User: The target is a bacterial CoA-binding domain-containing protein: MSTLALIGASENPESLAFRLFTRLREGGFEVVPINPKYQTIAGAPCFASLSELKTTPEVVIFMVNPKLTLQILPQVVELKIKKVWFQPGTFDDEVLEFCKQNNLKVEHEKCLLIAPITTLETFIQGK

The starting design is a 74-residue minibinder: DRLLAEAIIFLLMLMKAEDPDEKKQYIAVIEYLLSAIEARMESSGSSESERRIIRKIKRILEILKRELEEAENQ

Where do they meet?

Reply: The target offers helical Leu16 and Arg19, along with loops bearing Asn12, Glu14, Ser15, Met63, Pro88 and the stretch from Glu109 to Ile114. The binder faces them with its first two helices. All structures and binding effects here are computed, and none is measured. Each variant is compared with the template, the best design so far.

User: In the binder, would arginine 2 to lysine with glutamate 22 to arginine help or hurt the interaction?

Reply: Hurt, the predictions say. Arg2 in helix 1 only grazes the target's Ile114, while Glu22 in helix 2 hydrogen-bonds to its Asn12 and rests on Ser15. Reversing that charge may be the problem, but the variant has no reliable pose to inspect.

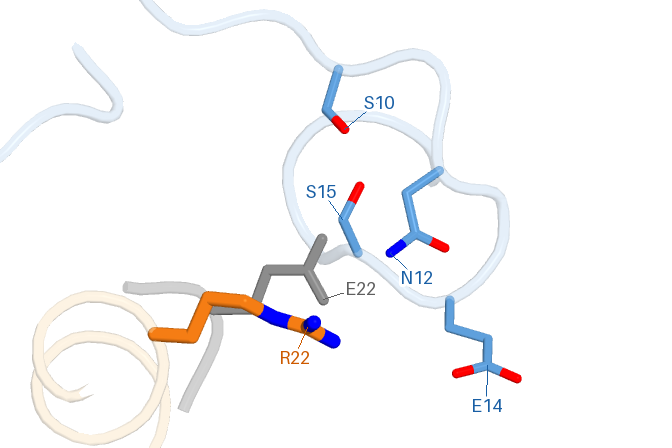
Glutamate 22 to arginine near target Asn12 and Ser15, with the old side chain gray, the new orange and target residues blue. Here and below, any dashes link polar atoms that lie close in one sampled model; the description keeps to bonds found in a majority of the models.

User: Does lysine 16 to arginine with tyrosine 32 to histidine weaken or strengthen binding?

Reply: Neither; predicted binding is about steady, so the template stays. Binder position 16 makes no lasting contact either way. In helix 2, the smaller histidine ring keeps the target's Pro88, Lys110 and Cys111 but lets go of Ile114.

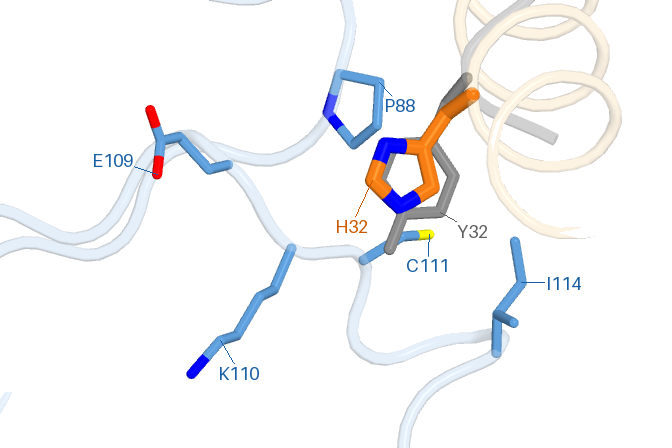
Tyrosine 32 to histidine beside target Pro88, Lys110, Cys111 and Ile114.

User: How would tyrosine 26 to phenylalanine with alanine 36 to valine change engagement?

Reply: It strengthens predicted engagement, and this becomes the template. Phe26 gives up a hydrogen bond to the target's Glu14 backbone but still packs against Leu16, suggesting that the ring matters more than the hydroxyl. Position 36 stays off the target. Elsewhere, binder Glu6 gains a salt bridge to target Arg19 and binder Asp21 a hydrogen bond to target Asn65, while Glu22 loses its bond. Neither substitution can take sole credit.

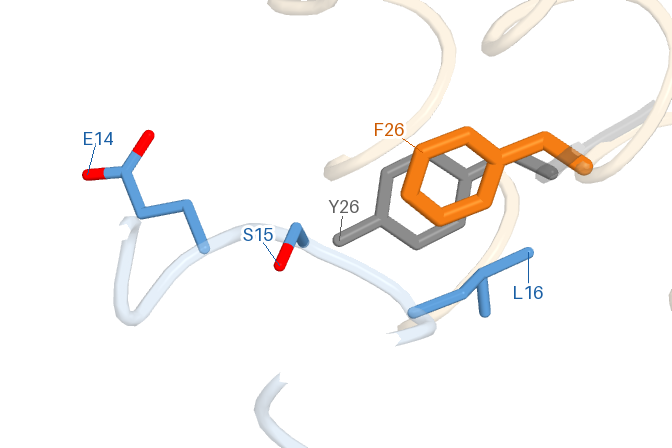
Tyrosine 26 to phenylalanine beside target Glu14, Ser15 and Leu16.

User: Does the variant with alanine 28 to serine and leucine 33 to phenylalanine bind less well than the template?

Reply: Yes, less well, as modelled. These helix 2 positions keep their partners, 28 on the target's Pro88 and 33 on Ile114, but binder Phe10 loses Ile114. A hydroxyl may suit the nonpolar proline poorly, or the new ring may crowd its neighbors.

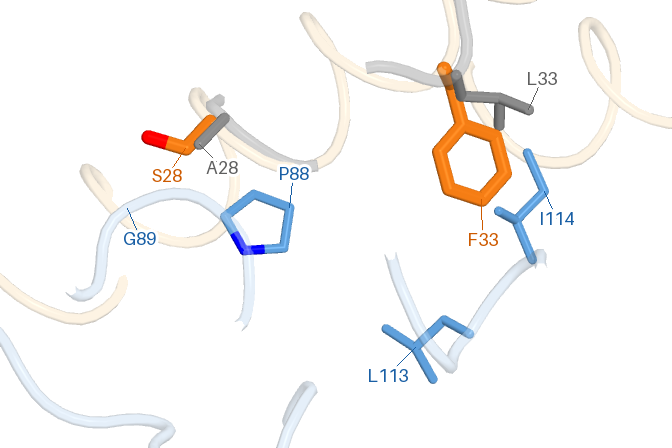
Alanine 28 to serine and leucine 33 to phenylalanine near target Pro88 and Ile114.

User: Does aspartate 21 to glycine with alanine 28 to leucine enhance affinity?

Reply: No, predicted affinity is diminished. Glycine drops the hydrogen bond to the target's Asn65. Leu28 still meets Pro88, but binder Gln25 loses its bond to the target's Met63 backbone, perhaps because the added bulk nudges helix 2 away.

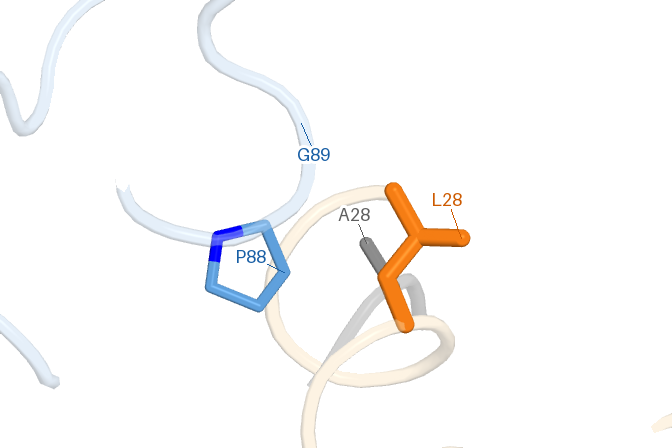
Alanine 28 to leucine beside target Pro88 and Gly89.

User: Does tyrosine 32 to isoleucine with leucine 33 to phenylalanine do anything to binding?

Reply: Yes, it is expected to weaken it. Ile32 trades the target's Lys110 for Pro88, and Phe33 reaches Leu113 as well as Ile114. Binder Phe10 again loses Ile114. The extra hydrophobic reach evidently does not pay in this pairing.

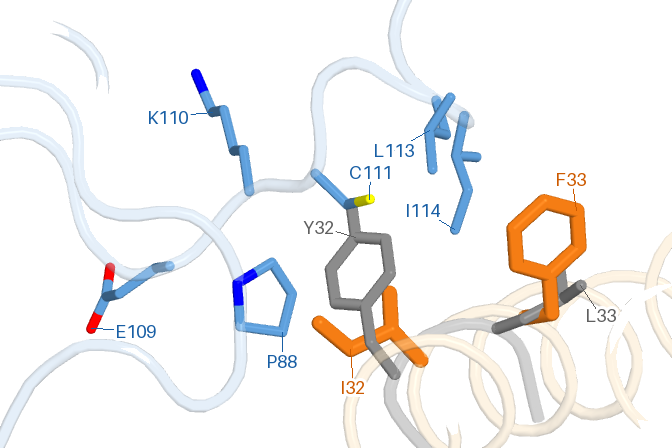
Tyrosine 32 to isoleucine and leucine 33 to phenylalanine near target Pro88, Cys111, Leu113 and Ile114.

User: Would glutamate 6 to serine with tyrosine 32 to leucine help or hurt?

Reply: Neither, really, in the predictions, and the template is retained. Ser6 in helix 1 forfeits the salt bridge to the target's Arg19, while Leu32 covers Lys110, Cys111 and Ile114 as tyrosine does. The bridge looks dispensable, unless the two effects cancel.

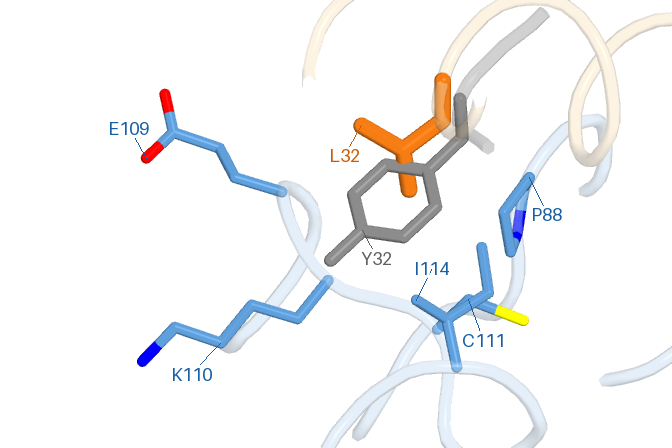
Tyrosine 32 to leucine beside target Lys110, Cys111 and Ile114.

User: Does aspartate 21 to glutamine with alanine 28 to phenylalanine weaken or strengthen binding?

Reply: It weakens predicted binding sharply, leaving no dependable pose. In the template, Asp21 bonds to the target's Asn65 and Ala28 lies against Pro88. A phenyl ring may not fit where a methyl group already makes contact.

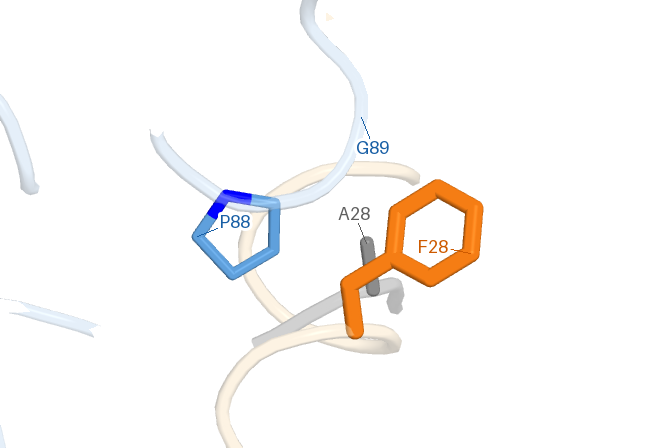
Alanine 28 to phenylalanine near target Pro88 and Gly89.

User: How would methionine 13 to asparagine with alanine 28 to tryptophan change engagement?

Reply: It greatly weakens modelled engagement, and the binder's placement becomes uncertain. The variant replaces helix 1's Met13, which leans on the target's Glu14, and puts a still larger ring by Pro88. Crowding at 28 fits the pattern, though every test there includes a second substitution.

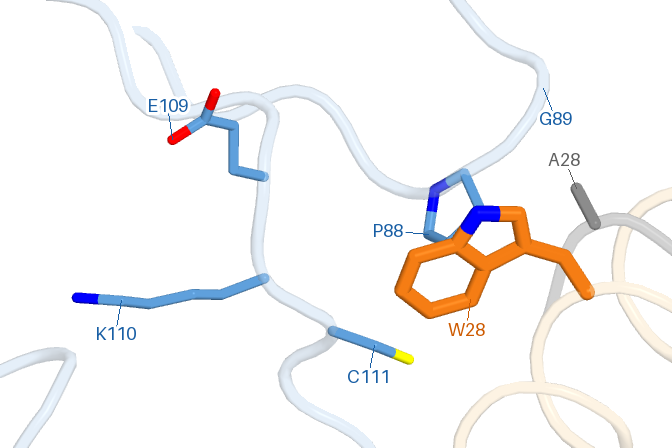
Alanine 28 to tryptophan near target Pro88, Gly89 and Cys111.

User: Does the variant with tyrosine 32 to histidine and isoleucine 54 to threonine bind less well?

Reply: No, it is predicted to bind better and becomes the template. His32 exchanges the target's Ile114 for Pro88, keeping Lys110 and Cys111. Binder Val29 regains target Leu16, while Asp21 leaves target Asn65. Position 54, in helix 3, is off the interface. Histidine's earlier pairing is neutral, so the gain may depend on Thr54 or the changed template.

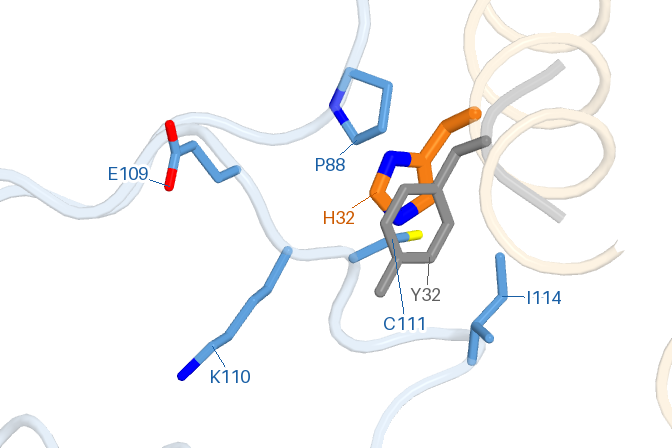
Tyrosine 32 to histidine among target Pro88, Lys110, Cys111 and Ile114.

User: Does glutamate 22 to aspartate with valine 29 to lysine enhance affinity?

Reply: No, computed affinity is greatly diminished, and no convincing pose emerges. Glu22 only brushes the target's Asn12 and Ser15 in this template, but Val29 nestles among its Leu16, Pro88 and Cys111. Burying a charge in that nonpolar patch is probably costly.

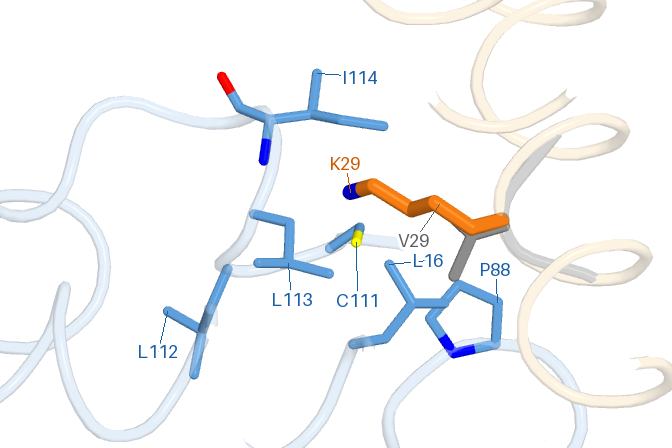
Valine 29 to lysine, laid onto the template's pose, near target Leu16, Pro88 and Cys111.

User: Does glutamate 22 to asparagine with phenylalanine 26 to isoleucine do anything to binding?

Reply: Yes, it weakens predicted binding severely, with no trustworthy pose. Asparagine is shorter than glutamate and uncharged, and branched isoleucine may cover the target's Leu16 less well than a flat ring. Either could be responsible.

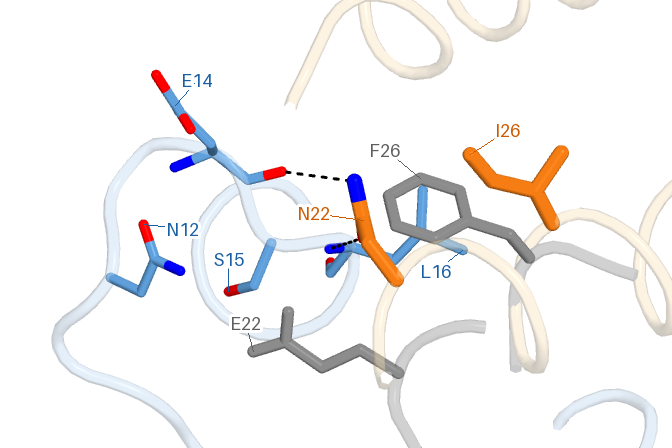
Glutamate 22 to asparagine and phenylalanine 26 to isoleucine near target Asn12, Ser15 and Leu16.

User: Would glutamate 22 to glutamine with histidine 32 to tyrosine help or hurt?

Reply: Hurt, by prediction. Gln22 loses the faint touch on the target's Asn12 and only skims Ser15. Tyr32 keeps histidine's partners and adds Ile114, so the contacts alone hardly explain the decline.

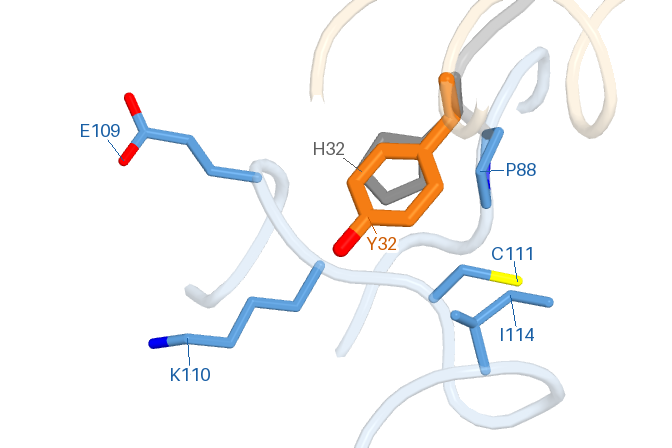
Histidine 32 to tyrosine beside target Pro88, Lys110, Cys111 and Ile114.

User: Does glutamate 6 to aspartate with histidine 32 to glutamate weaken or strengthen binding?

Reply: It weakens modelled binding considerably. The shorter Asp6 misses the target's Arg19, and Glu32 abandons Pro88, Lys110 and Cys111, touching only Ile114. Since the Ser6 variant tolerates losing the salt bridge, suspicion falls on the acid at 32, near the target's own Glu109.

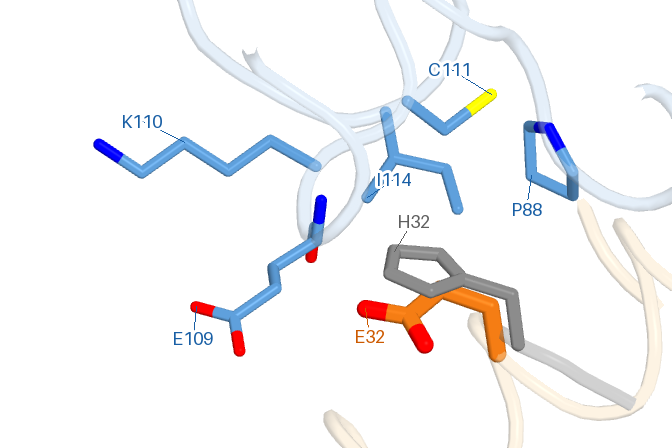
Histidine 32 to glutamate near target Pro88, Glu109, Lys110, Cys111 and Ile114.

User: How would isoleucine 9 to tyrosine with glutamate 22 to threonine change engagement?

Reply: It weakens predicted engagement a great deal. Tyr9 in helix 1 packs against the target's Arg19, which isoleucine merely grazes, and Thr22 stays in light contact with Asn12 and Ser15. Binder Lys16 loses a salt bridge to target Glu14, but that seems too little to explain the drop.

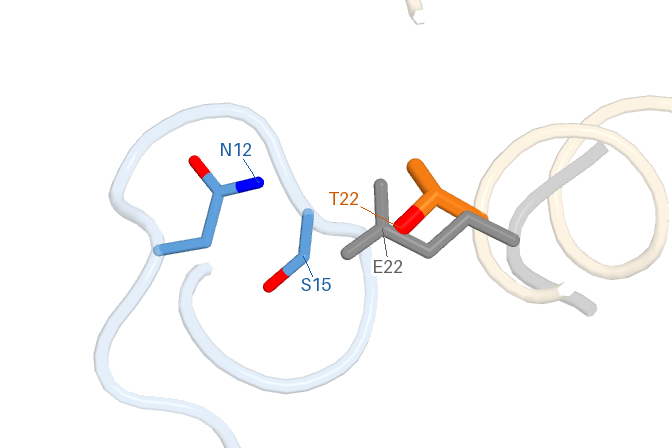
Glutamate 22 to threonine beside target Asn12 and Ser15.

User: Does the variant with valine 29 to methionine and histidine 32 to leucine bind less well?

Reply: Yes, far less well, as computed. Met29 keeps valine's partners and extends to the target's Leu113, while Leu32 loses Pro88. The bridge from binder Lys16 goes too. Leucine at 32 is tolerated in an earlier variant, so methionine may be too long for this patch.

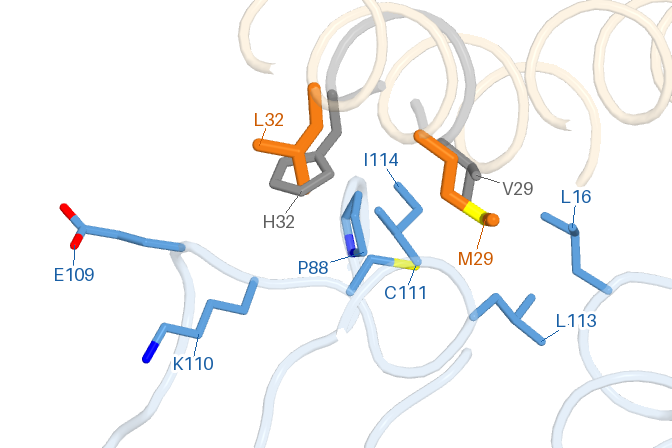
Valine 29 to methionine and histidine 32 to leucine near target Leu16, Pro88, Cys111 and Leu113.

User: Does glutamate 6 to threonine with leucine 33 to isoleucine enhance affinity?

Reply: Yes, predicted affinity is greatly enhanced, making this the template. Thr6 gives up the target's Arg19 and lightly touches Ile114, against which Ile33 still packs. Binder Leu3 now meets Ile114 too, and Val29 reaches target Leu113. The two beta-branched side chains may let the helices settle better around this hydrophobic loop, though their contributions cannot be separated. Binder Lys16 loses its bridge here as well, so that bridge looks inessential.

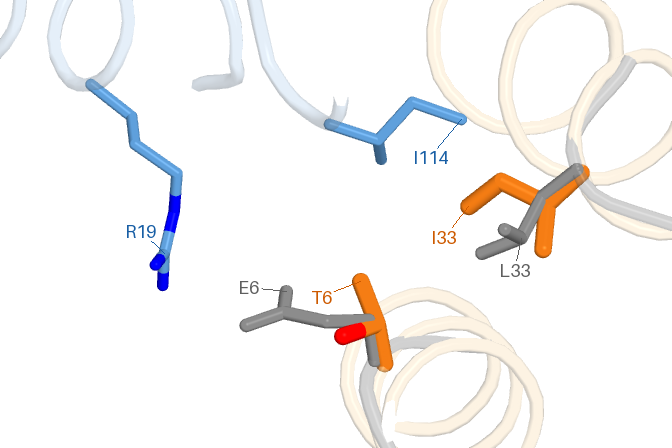
Leucine 33 to isoleucine and glutamate 6 to threonine near target Arg19 and Ile114.

User: Does phenylalanine 10 to tyrosine with histidine 32 to arginine do anything to binding?

Reply: Yes, it is predicted to weaken it greatly. Tyr10 in helix 1 keeps the target's Leu16 and Arg19. Arg32 holds Pro88 and bonds to the Glu109 backbone, but leaves Lys110, Cys111 and Ile114. Binder Glu22 also loses the target's Asn12 and Ser15. A new hydrogen bond seems a poor trade for that packing.

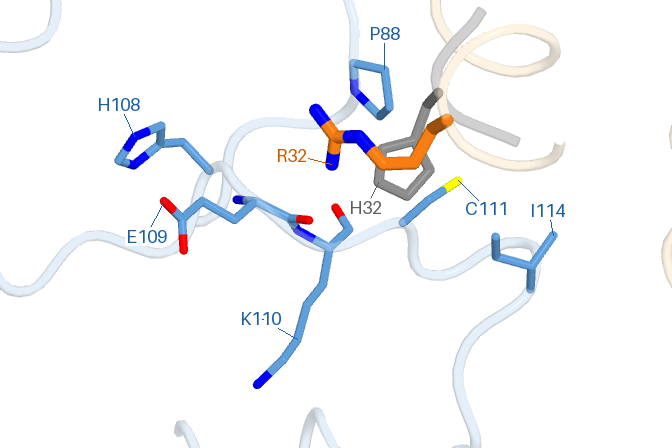
Histidine 32 to arginine near target Pro88, Glu109, Lys110, Cys111 and Ile114.

User: Which design comes out best overall?

Reply: The one carrying Thr6, Phe26, His32, Ile33, Val36 and Thr54. It has a confidently modelled interface and is predicted to bind far better than the start: DRLLATAIIFLLMLMKAEDPDEKKQFIAVIEHILSVIEARMESSGSSESERRITRKIKRILEILKRELEEAENQ

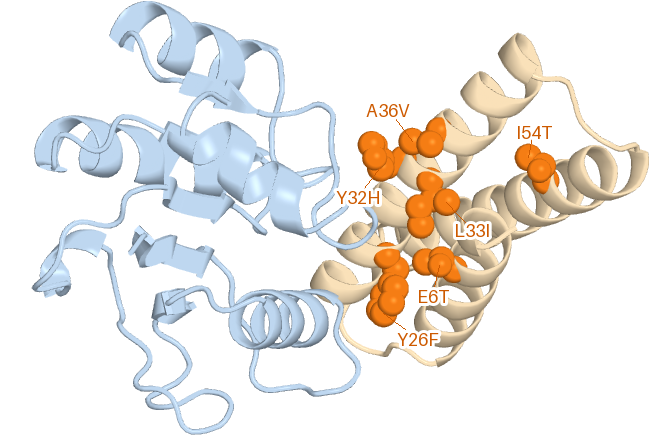
The whole final complex, with the target pale blue, the binder pale orange and side chains that differ from the start as orange spheres.

User: What does this target want from a binder?

Reply: The predictions favor close, mostly nonpolar packing led by helix 2. On the binder, that means aromatic rings at 10 and 26 against the target's Leu16, a small alanine at 28 against Pro88, and a compact valine at 29 among Leu16, Pro88, Cys111 and Leu113. Histidine suits 32, beside the target's Pro88, Lys110 and Cys111, although tyrosine and leucine can serve in some settings. Isoleucine at 33 and threonine at 6 are favored together, joining Leu3 around the target's Ile114.

Among the binder's polar contacts, the predictions favor keeping Gln25 on the target's Met63 backbone and Glu22 by its Asn12 and Ser15; every variant replacing Glu22 fares worse. Salt bridges to the target's Arg19 and Glu14 appear optional.

They disfavor bulk or a hydroxyl at 28, long side chains at 29, charge at 29 or 32, and phenylalanine at 33. Because the substitutions all come in pairs, each of these preferences remains an inference.